# A minibinder against an Atheliaceae Post-SET domain protein

The target is a Post-SET domain-containing protein from the fungal family Atheliaceae, and the sequence used may be a single domain of it. The binder is a helical protein of 93 residues.

Target sequence: MVKITKESYIPSHPSLFIVDFSSRSLRAQKHFEIGETICFLEAHSKGSDTYTTFQCGPKDRIELRSDLAYVAHSCEPNIAFDLSSHDRSKWHVRAVQDIELGSPLTFFYPSTEWNLAKPFDCRCGARTCLGRVEGAKSLHREALMRRPHVNPWILFDEQACL

Starting binder: MEYDFPKEINKLLKMMKKMKTKEERIEAIEEALMLKNEAKILEKKYEKKGKKEKSEEMARTQDKFIMMLLFLLSGENDYEKFYKKFVERFGEQ

Folding the sequences together gives this model.
Amino acid sequence: MVKITKESYIPSHPSLFIVDFSSRSLRAQKHFEIGETICFLEAHSKGSDTYTTFQCGPKDRIELRSDLAYVAHSCEPNIAFDLSSHDRSKWHVRAVQDIELGSPLTFFYPSTEWNLAKPFDCRCGARTCLGRVEGAKSLHREALMRRPHVNPWILFDEQACL
Amino acid sequence: MEYDFPKEINKLLKMMKKMKTKEERIEAIEEALMLKNEAKILEKKYEKKGKKEKSEEMARTQDKFIMMLLFLLSGENDYEKFYKKFVERFGEQ
């Protein structure tokens, strides 16, 4: 649980991204080129099954102890979490579009989350917008494969695949 | 990093033909998905550079990996039936 306010805020990655409290977004502090590794997920711990943690496997969750916990959803994201390696030290965030300085960072929540604890109506404005976002469970598998990046377990749920 | 996708496709097809265990099938799924994600990034990079032919090649490469993934995720075991359809759609690799 994190109660971060503007008054107490110390950015976790000040040269890469900073929380913008007025817009409730995580904003890029530099340009990133598509394909670029932005950072590794060095500050995380095992997480409980709540909406404040990130799915990192079929039955595993992590709690991010950095500003990455504040990345919003977009149906046309500019970053992806790549948690596919069996070596957790290789888990990283990658640009999936060119990202301009000051742009809000977004990822596609169903790229990691099979079943969102708090489904919501998306207002990202993208042409590929899902409207209602509930996690990968509610999406056709081939449609998921055509997204810029998805992690293996969202395709390979034992109940869905076997 | 620069991938030789024809080589990677042939390696993956060989892996799919020889797989016998659930672990080997999962390994093939993970490899195919990783390669599909890389091809998607390259498609967008070539599109940005105005290299339409290379961008379209990466889109076709993604379609190859998607067809492999659909076979792998279906639980189907008849590789020869799959391969005939694969060659029919994409040609010999």

The site centers on the target's helices and loop from R141 to F156, with H86, R94, D98 and I34 alongside. The binder meets it with helices 2 and 3. Every structure and binding outcome here is computed, and none is measured. Each round modifies the baseline, meaning the best design so far.

## Helix 2 and the H149 loop

Round 1 is I26L/N37K/I66V. In the starting binder, I26 rests on target F156, N37 hydrogen-bonds to target H149 and the V150 backbone, and I66 lies against target E142, M145 and R146. The variant is predicted to be far less able to bind. L26 keeps its contact, but V66 only grazes target M145. K37 trades the hydrogen bonds for a salt bridge to target D82, bringing its positive charge close to target R94. Repulsion there and thinner packing at 66 could both contribute.

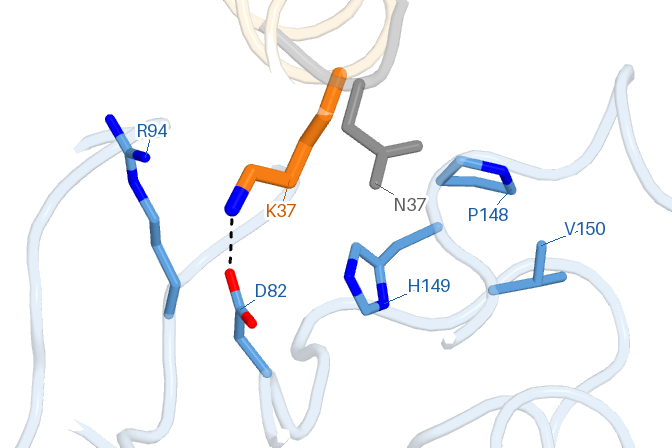
N37K near target D82, R94, H149 and V150, with the old side chain gray, the new one orange and target residues blue. These views use one predicted model apiece and draw its polar contacts as dashes; some don't hold up in repeat predictions, and the text doesn't count them.

Round 2, P6V/N37R, changes a helix 1 proline with no stable target contact and the same hydrogen-bonding asparagine. The prediction is reduced binding. V6 stays off the target, while R37 behaves like the lysine, pairing with target D82 beside R94 and giving up the bonds to the loop. A long cation seems a poor fit here.

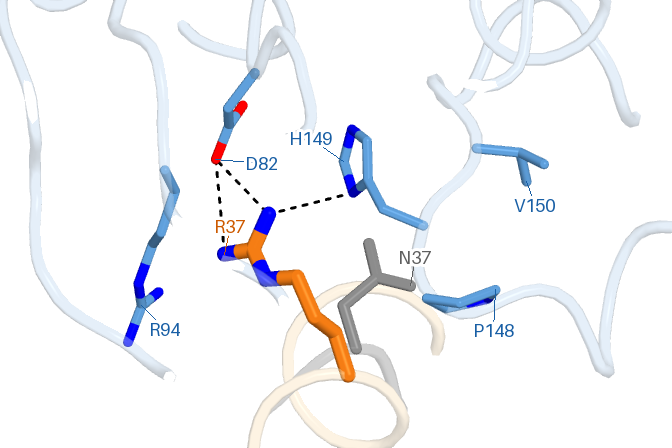
N37R with target D82, R94, P148, H149 and V150.

Round 3, E38L/L69A, replaces the binder's salt-bridge partner for target R94 and a leucine touching target M145. Computed affinity shows essentially no change. L38 makes no lasting contact, A69 still reaches M145, and binder L33 now touches that methionine too. Neither the salt bridge nor a large side chain at 69 appears essential.

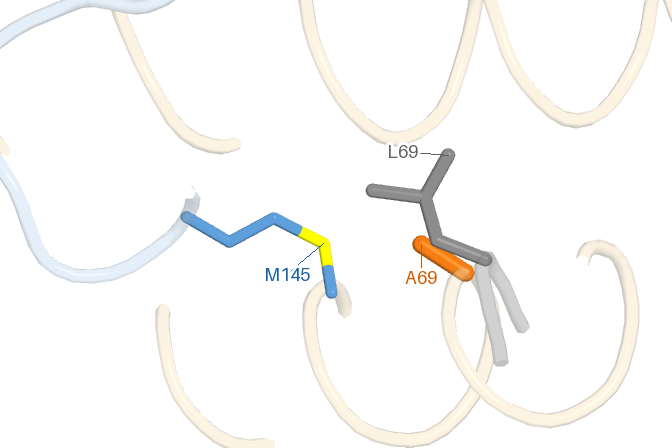
L69A beside target M145.

## The nonpolar surface from M145 to F156

Round 4 is L33Y/L73Y. Binder L33 covers target V150, N151, P152 and L155, and binder L73 meets target R141, L155 and F156. Predicted affinity falls sharply. Both tyrosines reach target M145 and hydrogen-bond to the target backbone, but contacts with target P152 and F156 are lost, as is binder K40's with target P148. The rings may be too bulky to preserve the fit, whatever bonds they add.

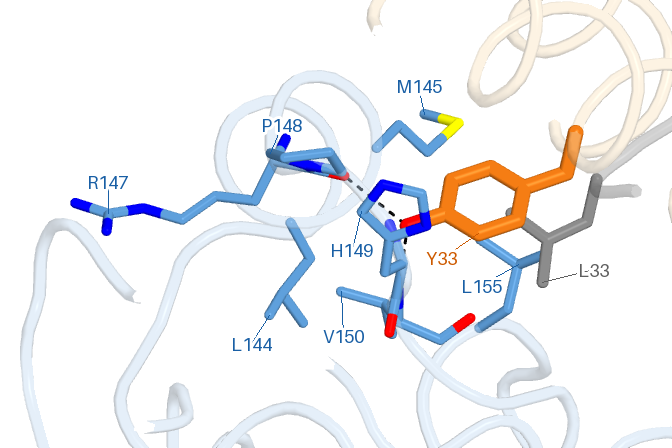
L33Y among target M145, R147, H149, V150 and L155.

Round 5 is E30D/I66V. Binder E30 hydrogen-bonds to target H86 and leans on P152, while I66 spans target E142, M145 and R146. This pair is expected to make the binder stick much less tightly. D30 loses the hydrogen bond and only skims target P152 and F156, and V66 no longer reaches R146. Each side chain is one carbon shorter, so lost reach is a plausible cause.

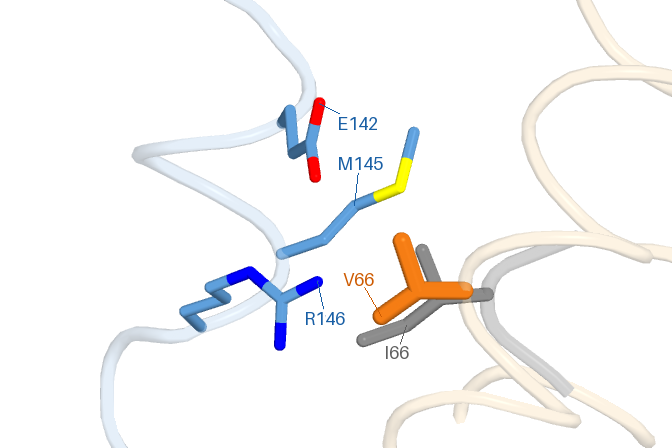
I66V with target E142, M145 and R146.

Round 6, E30Q/N37S/E38H, alters the binder's polar links to target H86, the H149 loop and R94, respectively. What it produces in the model is much weaker binding. Q30 keeps only the P152 contact, S37 hardly touches the loop, and H38 has no stable partner. Since round 3 tolerates losing the links to both H86 and R94, suspicion falls mainly on the short serine.

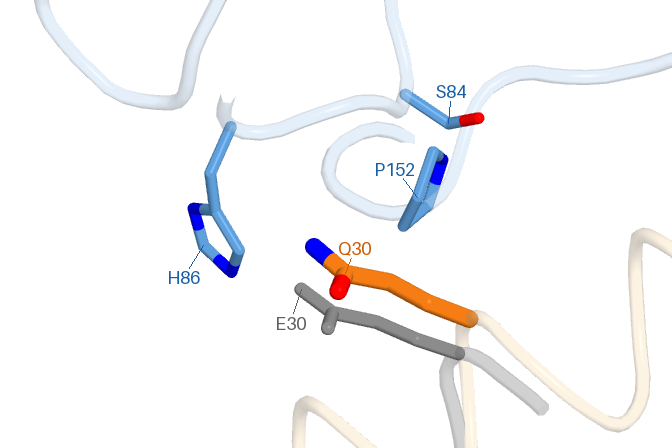
E30Q near target S84, H86 and P152.

Round 7 is L33V/K44E. Binder L33 lies on the target's V150 to L155 patch, and K44 touches target I34 and hydrogen-bonds to the V96 backbone. The variant is predicted to be about as able to bind as the baseline. V33 retains target V150 and P152, and E44 retains I34 without the hydrogen bond. A smaller aliphatic residue seems sufficient at 33, and the charge at 44 appears to matter little.

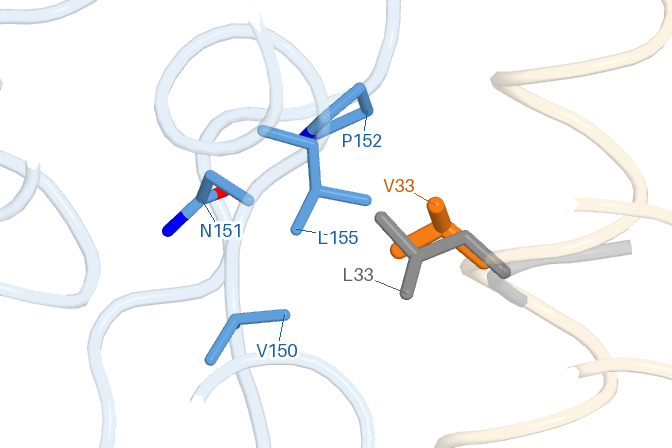
L33V against target V150, N151, P152 and L155.

Round 8 is K22N/I66Y/L73M. Binder K22 forms a salt bridge with target E158 and touches L162, I66 sits over target E142, M145 and R146, and L73 bridges target R141, L155 and F156. The calculation points to reduced binding. N22 loses the salt bridge, Y66 loses E142, and M73 exchanges F156 for M145. The cost cannot be assigned to one substitution, though this is another setback involving position 66.

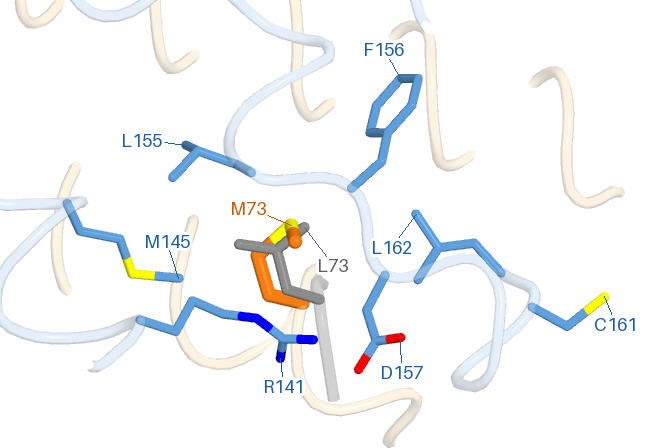
L73M with nearby target residues, including R141, M145, L155 and F156.

Round 9, E30L/L73Q, replaces the binder glutamate next to target H86 and P152 and the leucine next to target R141, L155 and F156. No clear change in affinity is predicted. L30 keeps the P152 contact with no hydrogen bond, and Q73 settles against target R141 and M145. Covering the proline may matter more than bonding to H86, and position 73 can apparently take a neutral polar residue of modest size.

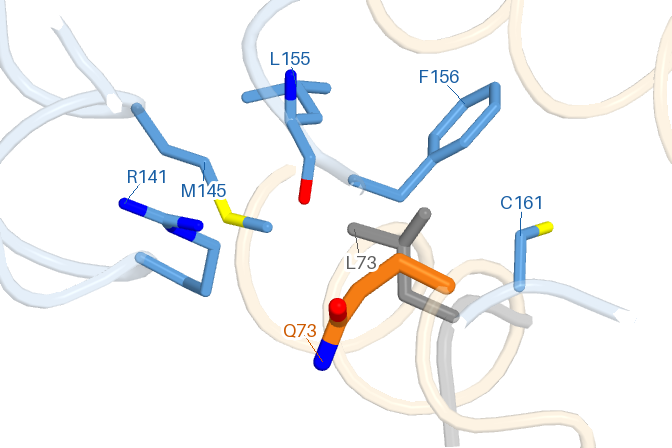
L73Q near target R141, M145, L155 and F156.

## The loop backbone and the I34 edge

Round 10 is K36L/N37H. Binder K36 hydrogen-bonds to the backbone of target M145 and R147, and N37 to target H149 and the V150 backbone. Predicted affinity rises, and the variant becomes the baseline. L36 makes nonpolar contact with M145, while H37 lies against H149 and preserves the V150 bond. Binder K40 gains hydrogen bonds to the backbone of target M145 and R146. The pair probably adds hydrophobic packing while a neighboring lysine takes over the backbone bonding.

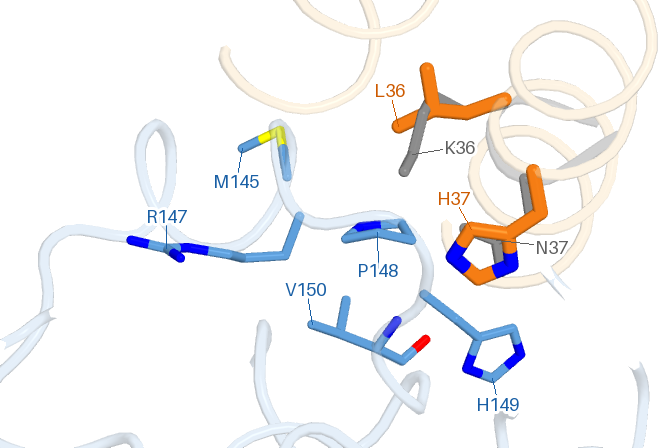
K36L and N37H along target M145, R147, P148, H149 and V150.

Round 11, E2K/E47A/K54L, changes three binder residues that have no consistent contact with the target. The binder is expected to stick about as tightly as before. The replacements make no contacts either, which likely explains why their altered charges have so little effect.

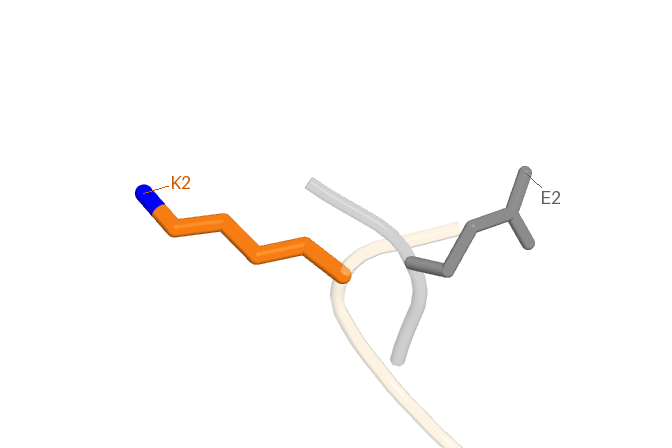
E2K, with no target residue close enough to be drawn.

Round 12 is I41M/K44L. Binder I41 nestles against target I34, G35 and R94, and K44 touches target I34 and bonds to the V96 backbone. The modelled result is weaker binding. M41 shifts to I34 and V96, L44 keeps only I34, and binder K40 loses its bonds to target M145 and R146. Round 7 drops the V96 bond without evident cost, so a better fit of the branched isoleucine at 41 is a reasonable guess.

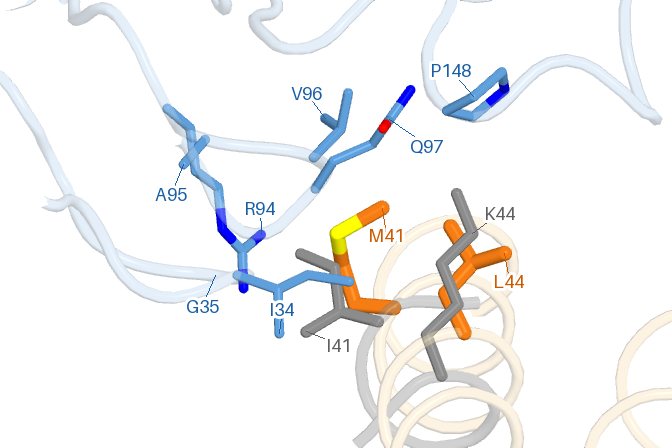
I41M and K44L near target I34, G35, R94 and V96.

## Helix 3 and its neighbors around M145

Round 13 is L12V/M67F/L69I. Binder L12 and M67 make no regular target contact, and L69 touches target M145. The variant is predicted to be better able to bind and becomes the baseline. V12 and F67 remain off the target, and I69 still meets M145. Binder L70 gains a contact with target E142, while E30 loses its bond to target H86. Altered packing inside the binder may seat helix 3 better, but the contacts do not single out a cause.

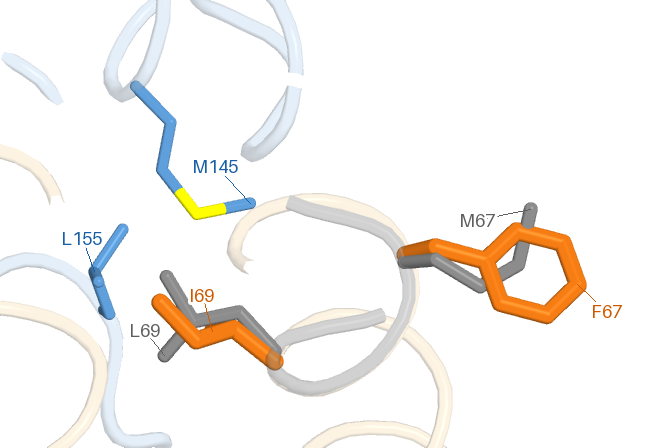
L69I and M67F with target M145 and L155.

Round 14 is E30D/K40M/I66Q. Binder E30 leans on target P152, K40 hydrogen-bonds to the target backbone from M145 to R147, and I66 covers target E142, M145 and R146. The prediction is reduced binding. D30 only brushes the proline, M40 lies along the loop but cannot donate hydrogen bonds, and Q66 keeps just M145. Binder D63 also loses its salt bridge to target R146. Any of these losses could contribute.

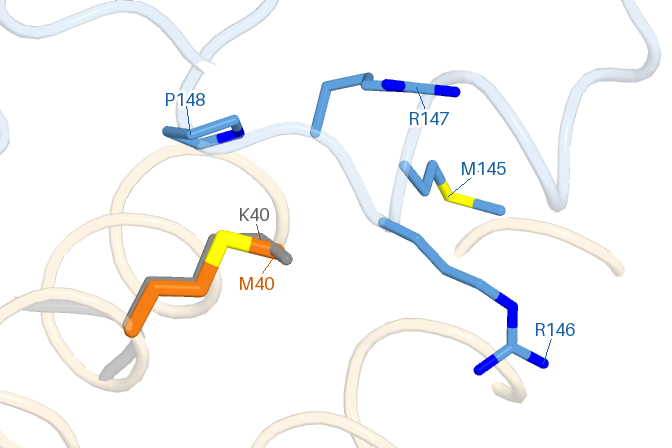
K40M beside target M145, R146, R147 and P148.

Round 15, H37N/I69L, returns two binder positions to their starting residues. H37 contacts target H149 and the V150 backbone, and I69 contacts target M145. The computation shows a loss in affinity. N37 regains its hydrogen bond to H149 and L69 still touches M145, but binder K40's bond to target R146 and L70's contact with target E142 disappear. At least one of H37 and I69 therefore seems useful, perhaps by positioning its neighbors.

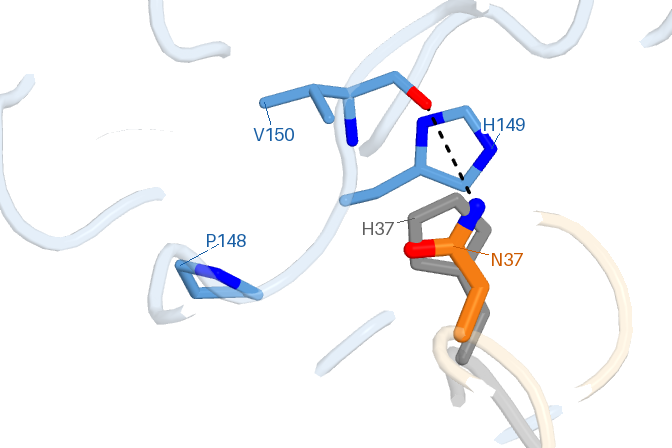
H37N with target P148, H149 and V150.

Round 16 is I26L/L36K/L73R. Binder I26 touches target F156, L36 touches target M145, and L73 meets target R141, L155 and F156. Predicted affinity falls steeply. The variant has no reliable binding pose, so its contacts cannot be read. An arginine at 73 might repel target R141, and lysine at 36 could undo the nonpolar contact with M145, but both ideas are conjecture.

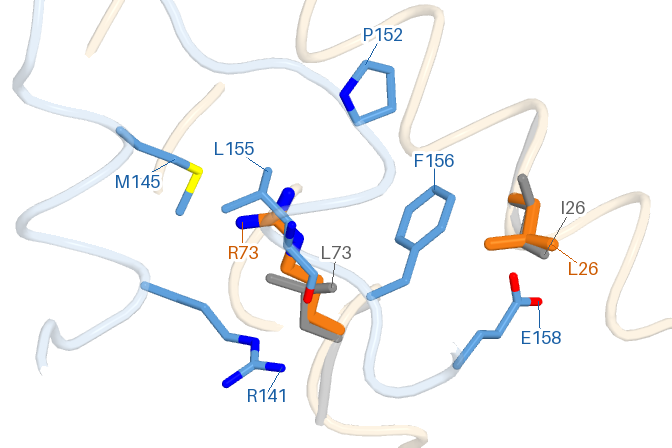
L73R and I26L near target R141, L155 and F156, with the variant laid onto the earlier design's pose.

Round 17 is L36D/K40S/D63L. Binder L36 rests on target M145, K40 bonds to the target backbone from M145 to R147, and D63 pairs with target R146. These substitutions are expected to make the binder stick far less tightly. D36 and L63 scarcely reach their former partners, S40 has no stable contact, and binder I66 loses target E142. The likely cause is the combined loss of packing, hydrogen bonds and a salt bridge along one short stretch of target.

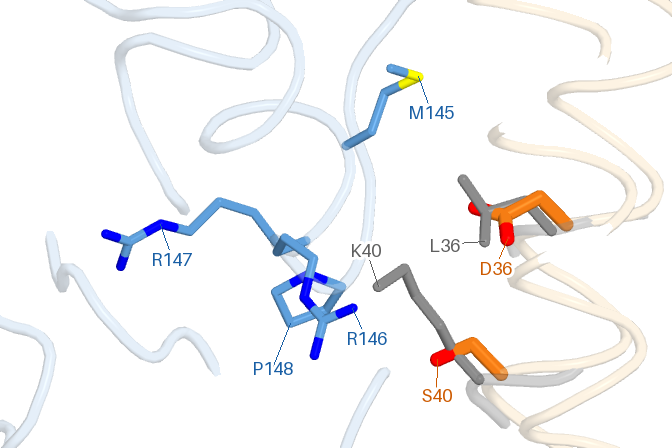
K40S and L36D beside target M145, R146, R147 and P148.

## The interface as a whole

The best design is the round 13 variant, L12V/K36L/N37H/M67F/L69I relative to the start. It is predicted to bind far better than the starting design, with a confidently modelled interface.

Final binder: MEYDFPKEINKVLKMMKKMKTKEERIEAIEEALMLLHEAKILEKKYEKKGKKEKSEEMARTQDKFIFMILFLLSGENDYEKFYKKFVERFGEQ

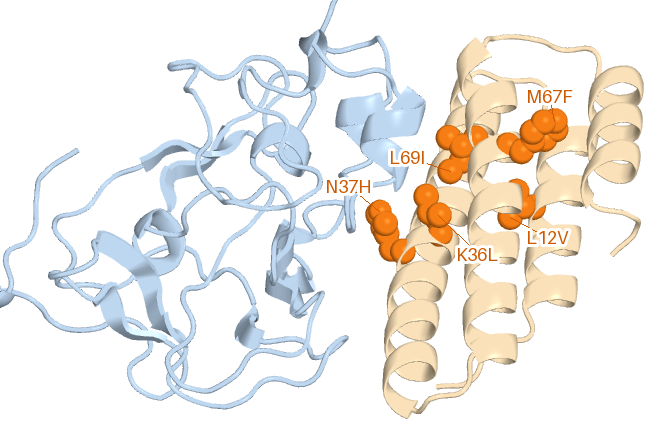
The final complex, with the target pale blue, the binder pale orange and the side chains that differ from the start as orange spheres.

The predictions favor aliphatic packing around target M145, supplied by binder L36, I66, I69 and L70. Every variant replacing I66 fares worse, though no round changes it alone. Along the target loop, they favor K40 as a backbone hydrogen-bond donor, H37 against H149 and V150, and D63 opposite R146. Binder I41 covers the target's I34 edge, while I26 and I29 cover F156.

There appears to be more freedom at binder positions 38 and 44. Leucine or valine suits 33, glutamate or leucine suits 30, and leucine or glutamine suits 73. The variants predicted to bind worse suggest avoiding lysine, arginine or serine at 37, aspartate at 30 or 36, tyrosine at 33 or 73, arginine at 73, and side chains at 40 that cannot bond to the loop backbone.